# Refining an antibody Fv against a bacterial PqqD family protein

The target is a bacterial PqqD family protein, or possibly one domain of it: MMKQDKYNFVLYIPEITHKQYRLNDEGKVILDLGLNPMKKLMGKLVNRQPISDIELDELSSSAWLNINGERSILDLARIQSEKTGDDIDESVRRIVQFIRYISKRGWIKFKGYKKN

The starting antibody Fv, numbered sequentially along each chain: VH: QVQLQQSDAELVKPGASVKISCKASGYTKKMSGFHWAKQKPEQGLEWIGYILTSLGAAKYNEKFKGKATLTADKSSSTAYMQLNSLTSEDSAVYFCKRNERDHWGQGTTLTVSS VL: DIQMTQSPASLSVSVGETVTITCRASENINNNLAWYQQKQGKSPQLLVYAASNLADGVPSRFSGSGSGTQYSLKINSLQSEDFGSYYCQHRAQFPVTFGGGTRLEIK

Co-folded model of the target and the binder:
Amino acid sequence: MMKQDKYNFVLYIPEITHKQYRLNDEGKVILDLGLNPMKKLMGKLVNRQPISDIELDELSSSAWLNINGERSILDLARIQSEKTGDDIDESVRRIVQFIRYISKRGWIKFKGYKKN
Amino acid sequence: QVQLQQSDAELVKPGASVKISCKASGYTKKMSGFHWAKQKPEQGLEWIGYILTSLGAAKYNEKFKGKATLTADKSSSTAYMQLNSLTSEDSAVYFCKRNERDHWGQGTTLTVSS
Amino acid sequence: DIQMTQSPASLSVSVGETVTITCRASENINNNLAWYQQKQGKSPQLLVYAASNLADGVPSRFSGSGSGTQYSLKINSLQSEDFGSYYCQHRAQFPVTFGGGTRLEIK
């Protein structure tokens, strides 16, 4: 009977799986996506350059760097709320949106969740 | 031009902790962070970690997790590195650095004497 | 972790000679490579960033080249002030790692 844990996604613990990332001169995270044979082929077929990296904005860069395989999504939101002065509910919404975005792309996995 | 001033050399006993500081002056409006590196006498350089000053996010070389703790004070433009449970293997010069094209700090020599 | 293999470990050369120092990365680092010079007792100084861009104030006798996993620093017409240690560093992912260094000595 784990109803509370099942209903509360913010207790899950993300871990970075996409290790090919670097920092630009402003401290923002650049995710290096690389080019595979399929991306190169599709670029040639439509005569366009495929996307090879993505720059995260300041808040997303901080959230990414705070993912350490020990912090829950709620921990990440609390850290962002404290540092920005934003309301915790707004920080939770923003962090959850970001986590879902990078999870859908396979750049993180979930190790488990924190019990209260 | 950004200049980095590190705290003075430290002589400490095994088992102690030390906190090294790195203060940036001439700081521009750019958001940035601090890298830390270790260099044992007449040896190469090892990267310890990075801390993003404005939001306090840090990443560590796995070798230094538990050994080093990075913090920053945005209002004073100062980064700190605490080293715990010191042994003679921690005797080294420690450098801070900001962006790739910024100058390094002058280094802080740590001597852990038995 | 990406390993950086730097060679040679040391060189003894005369003023006026041309020197090439190499770094091999264990994985593609996509030109995210820097070269540093370090004089004894001093902090490292940036020579080259992004594999081939000369840092401000660095003499044109220095040049960086390479791509993928293979990178080189070349010093044409070596000057007496060029002796010291040289390091490559990648910044393609964390942890950021350095090559083992090259000690350049005047013969």
């Amino acid at each position: 009977m784990m109803k509370q844990d099942k209903y509360n996604f913010v207790l899950y613990i993300p871990e970075i799986t996409h290790k090919q990332y670097r920092l630009n001169d402003e401290g923002k995270v650049i995710l290096d996506l690389g080019l595979n044979p399929m991306k190169k082929l599709m670029g040639k077929l439509v005569n366009r350059q495929p996307i090879s990296d993505i720059e995260l904005d300041e808040l997303s860069s901080s959230a990414w760097l705070n993912i350490n395989g020990e912090r829950s999504i709620l921990d990440l939101a609390r850290i962002q709320s404290e540092k920005t002065g934003d309301d915790i509910d707004e920080s939770v919404r923003r962090i959850v949106q970001f986590i879902r975005y990078i999870s859908k792309r396979g750049w993180i996995k979930f190790k488990g969740y924190k019990k209260n | 031009q950004v200049q980095l001033q590190q705290s003075d050399a430290e002589l400490v006993k095994p088992g102690a902790s030390v906190k090294i500081s790195c203060k940036a002056s001439g700081y521009t409006k750019k958001m940035s962070g601090f890298h830390w590196a270790k260099q044992k006498p007449e040896q190469g350089l090892e990267w310890i970690g990075y801390i993003l000053t404005s939001l306090g996010a840090a990443k560590y070389n796995e070798k230094f997790k538990g050994k080093a703790t990075l913090t920053a004070d945005k209002s004073s433009s100062t980064a700190y590195m605490q080293l715990n449970s010191l042994t003679s293997e921690d005797s080294a010069v420690y450098f801070c650095k900001r962006n790739e094209r910024d100058h390094w700090g002058q280094g802080t020599t740590l001597t852990v004497s038995s | 972790d990406i390993q950086m293999t730097q060679s040679p470990a040391s060189l003894s050369v005369s003023v006026g000679e041309t020197v090439t120092i190499t770094c091999r990365a264990s994985e593609n680092i996509n030109n995210n490579l820097a070269w540093y010079q370090q004089k004894q007792g001093k902090s490292p100084q940036l020579l080259v960033y992004a594999a081939s861009n000369l840092a401000d104030g660095v003499p044109s006798r220095f040049s960086g080249s390479g791509s993928g996993t293979q990178y080189s620093l070349k010093i044409n017409s070596l000057q007496s002030e060029d002796f010291g240690s040289y390091y490559c560093q990648h910044r393609a992912q964390f942890p950021v790692t350095f090559g083992g260094g090259t000690r350049l000595e005047i013969k």

All structures and binding effects described here come from computational predictions, and none has been measured.

Step 1. Heavy-chain A58V/light-chain Q93Y ranks far lower than the starting design. Heavy-chain A58 grazes target L65 and N66, while the valine keeps no steady contact. Light-chain Q93, in CDR-L3, rests against target K19, but the bulkier tyrosine only brushes K19, Q20 and Y21. The antibody also shifts on the target, and heavy-chain L52 loses its hydrophobic contact with target L65. Either replacement, or both, could be responsible.

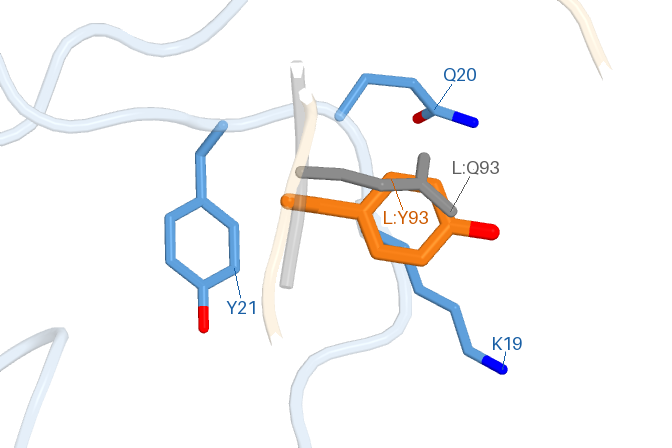
Light-chain Q93Y beside target K19, Q20 and Y21, with the old side chain in gray, the new one in orange and target residues in blue. Each close-up shows one of several predicted models, with close polar atoms joined by dashes; the discussion ignores those that don't recur across predictions.

Step 2. Light-chain N30Y is computed to be unfavorable relative to the starting design. This CDR-L1 asparagine lightly touches target D32, and the tyrosine finds no lasting partner. A small polar side chain may suit the nearby carboxylate better than a ring does, although so faint a contact explains little.

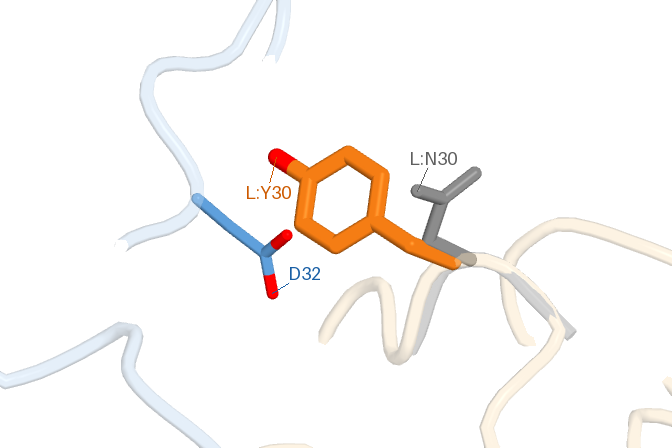
Light-chain N30Y, shown with target D32.

Step 3. With heavy-chain Y50P/L52W, the design ranks much worse than the start. In CDR-H2, Y50 originally lies against target L23, and L52 against target S62 and L65. The variant cannot be placed reliably on the target, so its contacts are unknown. Proline removes an aromatic ring and constrains the backbone, while tryptophan needs much more room than leucine. Either could disturb the fit of this loop.

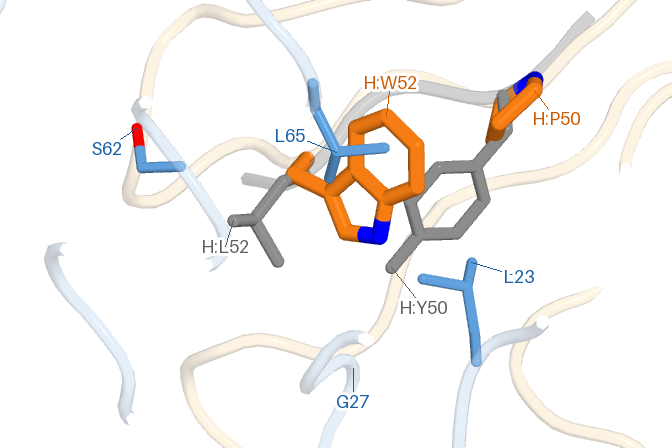
Heavy-chain Y50P/L52W laid onto the earlier design's pose, with target L23, G27, S62 and L65.

Step 4. Heavy-chain H35I/K59Y is computed to be strongly unfavorable against the start. H35, in CDR-H1, skims target L23, whereas isoleucine makes no consistent contact. K59, in CDR-H2, lies along target L65 and hydrogen-bonds to the backbone of target I67. The variant docks differently, with Y59 meeting target L11 and L74 instead. The lysine may help fix the original orientation, though the paired replacements leave that open.

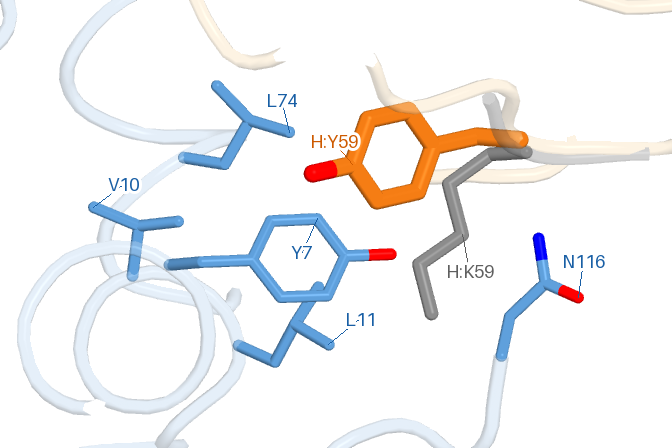
Heavy-chain K59Y with the old binder laid onto the new pose, showing target Y7, V10, L11, L74 and N116.

Step 5. Light-chain Q93M leaves the ranking essentially unchanged. Methionine keeps glutamine's contact with target K19 and extends it to Q20. The two side chains are similarly long and flexible, which suggests that shape matters more here than the amide group. The replacement is not kept, and the start remains the best design so far.

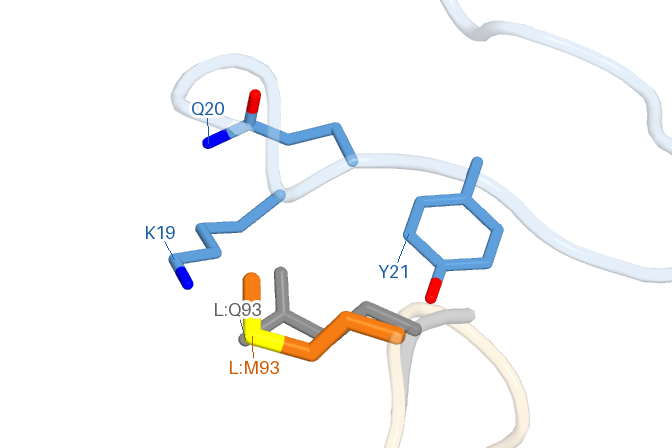
Light-chain Q93M next to target K19, Q20 and Y21.

Step 6. Heavy-chain Y50F/K59H ranks far below the starting design. Before the change, Y50 covers target L23, and K59 engages target L65 and the I67 backbone. Afterward, the prediction settles on no trustworthy arrangement of the complex. Phenylalanine lacks only tyrosine's hydroxyl, while histidine has less reach than lysine and is usually uncharged. Losing K59 is a plausible common cause here and in step 4, but neither step tests it alone.

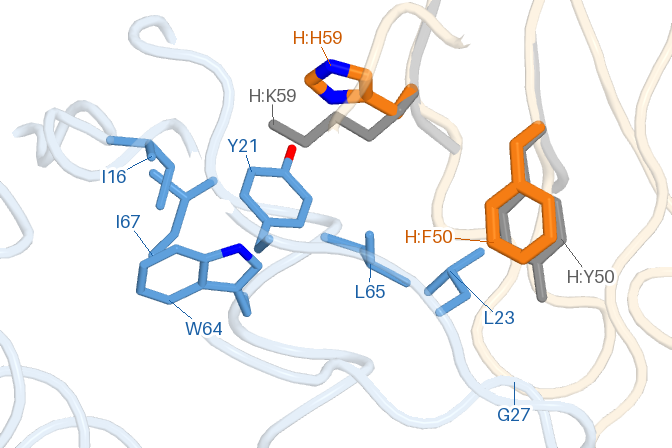
Heavy-chain Y50F/K59H laid onto the earlier design's pose, with target residues including Y21, L23, G27, L65 and I67.

Step 7. The single replacement heavy-chain G56L ranks lower than the start. This CDR-H2 glycine has no stable contact with the target. Leucine reaches target K83, and light-chain N30 gains a hydrogen bond to target D32. These gains do not explain the result. One possibility is that the loop needs a backbone shape that glycine adopts more easily.

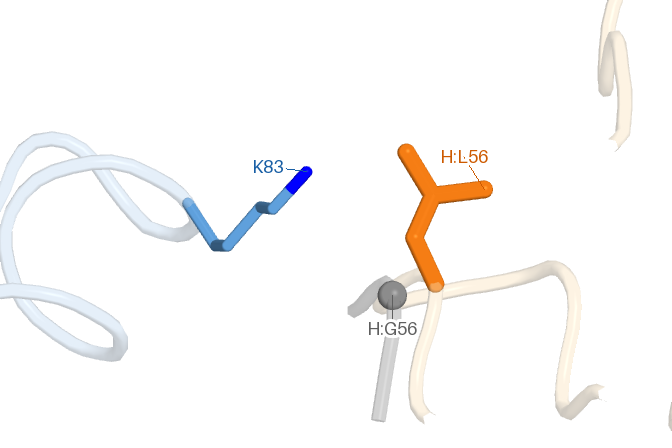
Heavy-chain G56L, shown with target K83.

Step 8. Compared with the start, light-chain F94Y is computed to be unfavorable. F94, in CDR-L3, sits against target Y21 and L23. Tyrosine sits against Y21 and R22 and hydrogen-bonds to the L23 backbone. Elsewhere, heavy-chain E100 gains a salt bridge to target R22, and light-chain N30 a hydrogen bond to target D32. However, heavy-chain L52 leaves target S62, and heavy-chain K59 loses both target L65 and the I67 backbone. Accommodating the hydroxyl seems to cost more in CDR-H2 than the new polar contacts return.

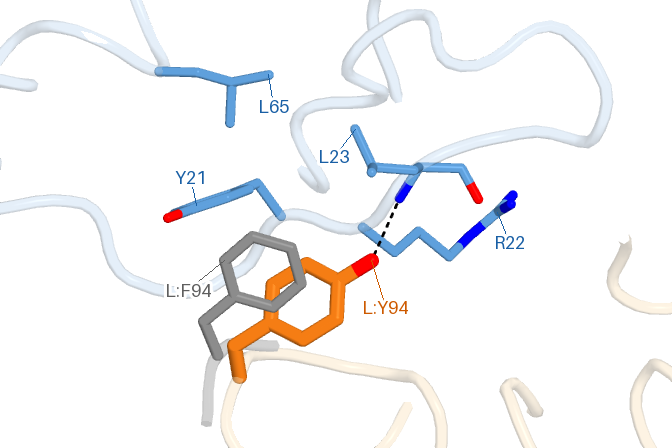
Light-chain F94Y among target Y21, R22, L23 and L65.

Step 9. Heavy-chain M31L/light-chain F94L ranks higher than the start and becomes the best design so far. Heavy-chain M31 leans on target E58, but the leucine has no steady contact, and neighboring heavy-chain S32 now meets target E26. Light-chain L94 keeps target Y21 and gives up L23. Unlike tyrosine, leucine keeps position 94 nonpolar, which may suit this patch. Still, the contacts do not clearly explain the gain, and neither replacement can claim it alone. Both are carried forward.

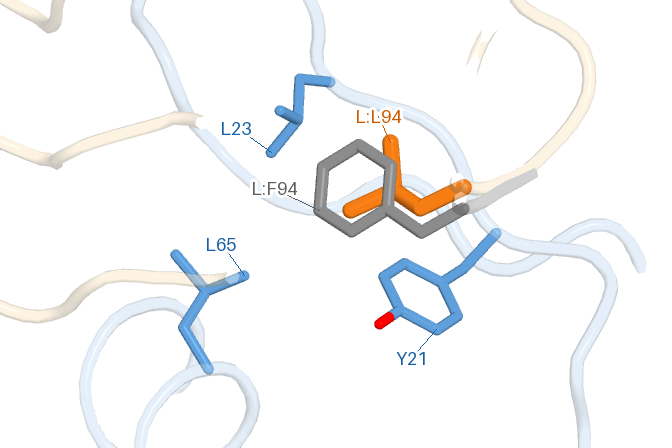
Light-chain F94L beside target Y21, L23 and L65.

Step 10. Adding heavy-chain S54R/light-chain R91Q to the step 9 design is computed to be favorable, and both replacements are kept. In CDR-H2, the serine's hydrogen bond to target E58 becomes an arginine salt bridge. In CDR-L3, R91 grazes target R22, and glutamine grazes Y21 and R22. Light-chain N30 gains a hydrogen bond to target D32, while heavy-chain Y50 and L55 lose contacts with target L65 and L59, respectively. Better charge matching is a reasonable inference for either replacement: one puts a positive charge beside a glutamate, and the other removes one near an arginine.

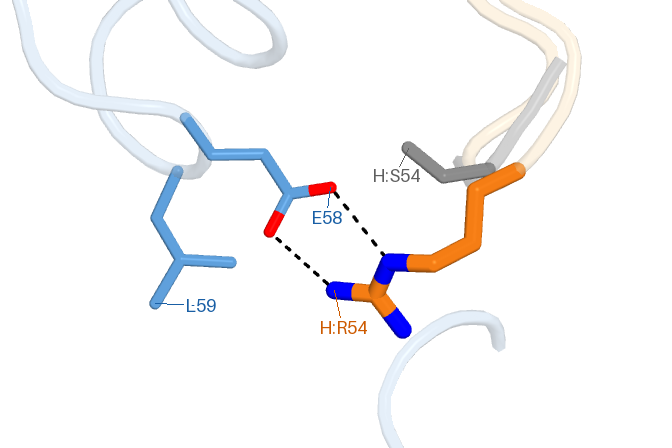
Heavy-chain S54R with target E58 and L59.

Step 11. Heavy-chain A58V, now on its own, ranks about level with the step 10 design and is not retained. Alanine brushes target L65, valine brushes L65 and N66, and heavy-chain L55 regains target L59. This peripheral position appears to accept either small side chain. That points to light-chain Q93Y, or the combination, as the problem in step 1, although the surrounding design has since changed.

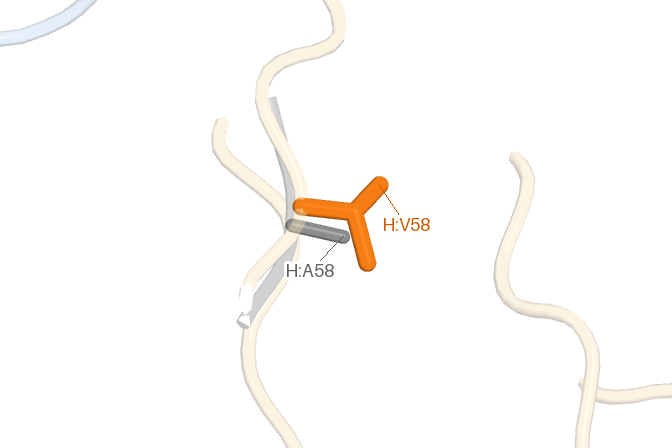
Heavy-chain A58V, with no target residue near enough to be drawn.

Step 12. Heavy-chain S32R/Y50W ranks much lower than the best design so far. S32 touches target E26 and hydrogen-bonds to the D25 backbone. Arginine keeps E26 but trades that bond for a salt bridge to target E58. Tryptophan spreads beyond Y50's contact with target L23 to Y21, R22 and L65, and light-chain Q93 gains a hydrogen bond to target Q20. The added contacts do not account for such a drop. Perhaps the larger side chains fit only with strain.

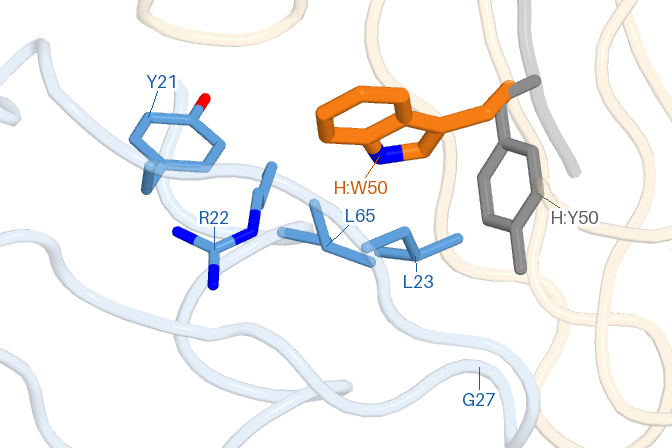
Heavy-chain Y50W among target Y21, R22, L23, G27 and L65.

Step 13. Set against the step 10 design, heavy-chain L55F/N99S ranks worse. L55 lies against target E58 and S62, and phenylalanine also reaches L59 and K83, while heavy-chain Y50 regains target L65. In CDR-H3, the shorter serine still touches target D25 but lacks asparagine's hydrogen bond to its backbone. That loss may outweigh the broader packing, or the phenylalanine itself may fit poorly.

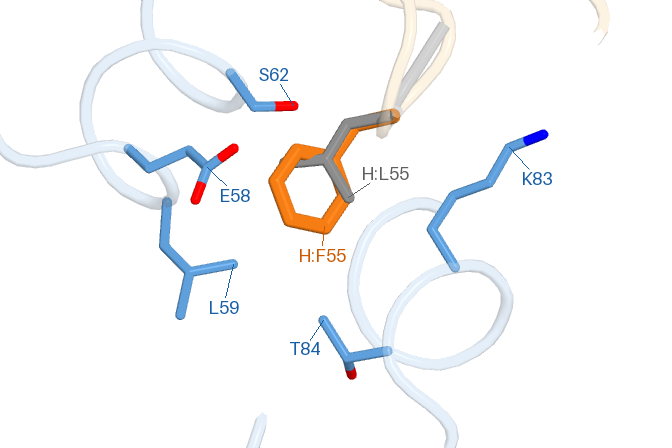
Heavy-chain L55F with target E58, L59, S62, K83 and T84.

Step 14. Heavy-chain S32L ranks better than the step 10 design and is carried forward. Serine contacts target E26 and hydrogen-bonds to the D25 backbone. Leucine instead nestles against target E26, G27, K28 and E58, and its own backbone hydrogen-bonds to that of E26. Heavy-chain Y50 now meets target G27 and L65 and forms a hydrogen bond to the G27 backbone. In exchange, heavy-chain L52 loses target G27, and heavy-chain A57 loses target L65. Charged residues have nonpolar stretches in their side chains, and leucine probably fills the space along them while letting the backbones pair.

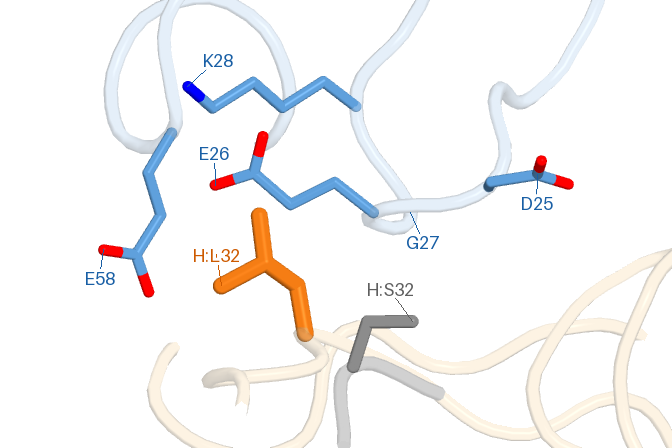
Heavy-chain S32L among target D25, E26, G27, K28 and E58.

Step 15. Heavy-chain F34M/light-chain A92G is computed to be unfavorable relative to the step 14 design. Neither side chain at heavy-chain position 34 holds a target contact. Light-chain A92 skims target K19 through R22, as well as D32, while glycine skims only K19 through Y21. Light-chain L94 gains target L23, but heavy-chain L32 loses its backbone bond to target E26 and its contacts with G27 and K28. F34 may support CDR-H1 from within, though the more flexible glycine could also contribute to the drop.

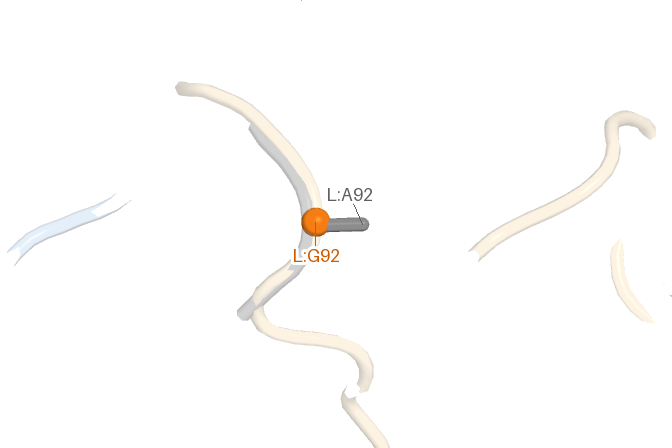
Light-chain A92G, with no target residue within drawing distance.

Step 16. Heavy-chain A57H ranks far worse than the step 14 design. The CDR-H2 alanine fits against target S62, whereas histidine touches and hydrogen-bonds to target N66. Light-chain N32 gains a hydrogen bond to target D32, and light-chain A92 pairs its backbone with that of target Y21. Meanwhile, heavy-chain L32 loses target K28, and heavy-chain Y50 loses both its packing and its hydrogen bond at target G27. The ring likely needs more room than this position offers, displacing the heavy chain from those contacts.

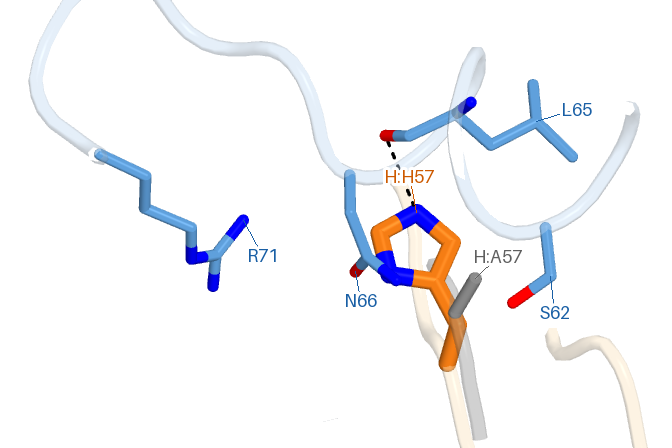
Heavy-chain A57H beside target S62, L65, N66 and R71.

The best design overall comes from step 14 and carries heavy-chain M31L/S32L/S54R and light-chain R91Q/F94L. It ranks far higher than the start, and its interface is predicted with confidence.

Its sequence is: VH: QVQLQQSDAELVKPGASVKISCKASGYTKKLLGFHWAKQKPEQGLEWIGYILTRLGAAKYNEKFKGKATLTADKSSSTAYMQLNSLTSEDSAVYFCKRNERDHWGQGTTLTVSS VL: DIQMTQSPASLSVSVGETVTITCRASENINNNLAWYQQKQGKSPQLLVYAASNLADGVPSRFSGSGSGTQYSLKINSLQSEDFGSYYCQHQAQLPVTFGGGTRLEIK

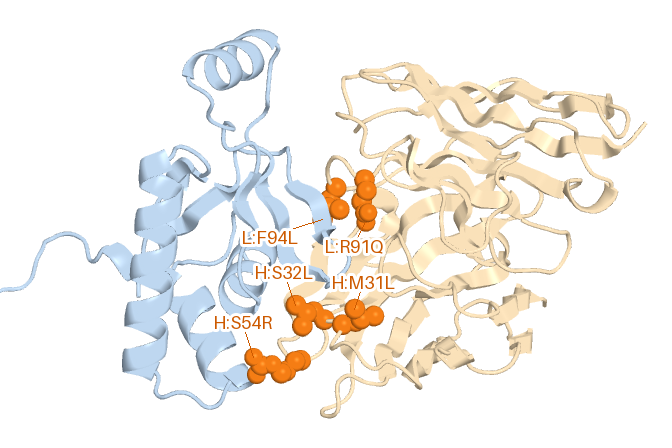
The whole final complex, with the target in pale blue, the binder in pale orange and side chains that differ from the start as orange spheres.

The predictions favor an interface carried mainly by the heavy chain. Against the target's helical face, from E58 to L65, they favor leucines at heavy-chain positions 52 and 55, a small residue at 57, and K59 reaching the backbone of target I67. Around target L23 through K28, they favor heavy-chain L32 and Y50, which combine packing with hydrogen bonds to the target backbone. The target's acidic residues meet positive or polar partners: heavy-chain K30 and R54 form salt bridges with E58, while heavy-chain R101 pairs with D25 and N99 hydrogen-bonds to its backbone. On the light chain, the favored pattern is a nonpolar L94 against target Y21, a flexible glutamine or methionine at 93 beside target K19, and neutral N32 and Q91 near target R22.

The predictions disfavor leucine at heavy-chain position 56, histidine at heavy-chain 57, and tyrosine at light-chain 30 or 94. Every variant that replaces heavy-chain Y50 or K59 ranks far lower, though each carries a second replacement. Extra contacts alone are a poor guide, since larger side chains often add them and still rank lower. The modelled interface does best with matched charges and close packing that preserve the CDR-H2 contacts along the target's helix.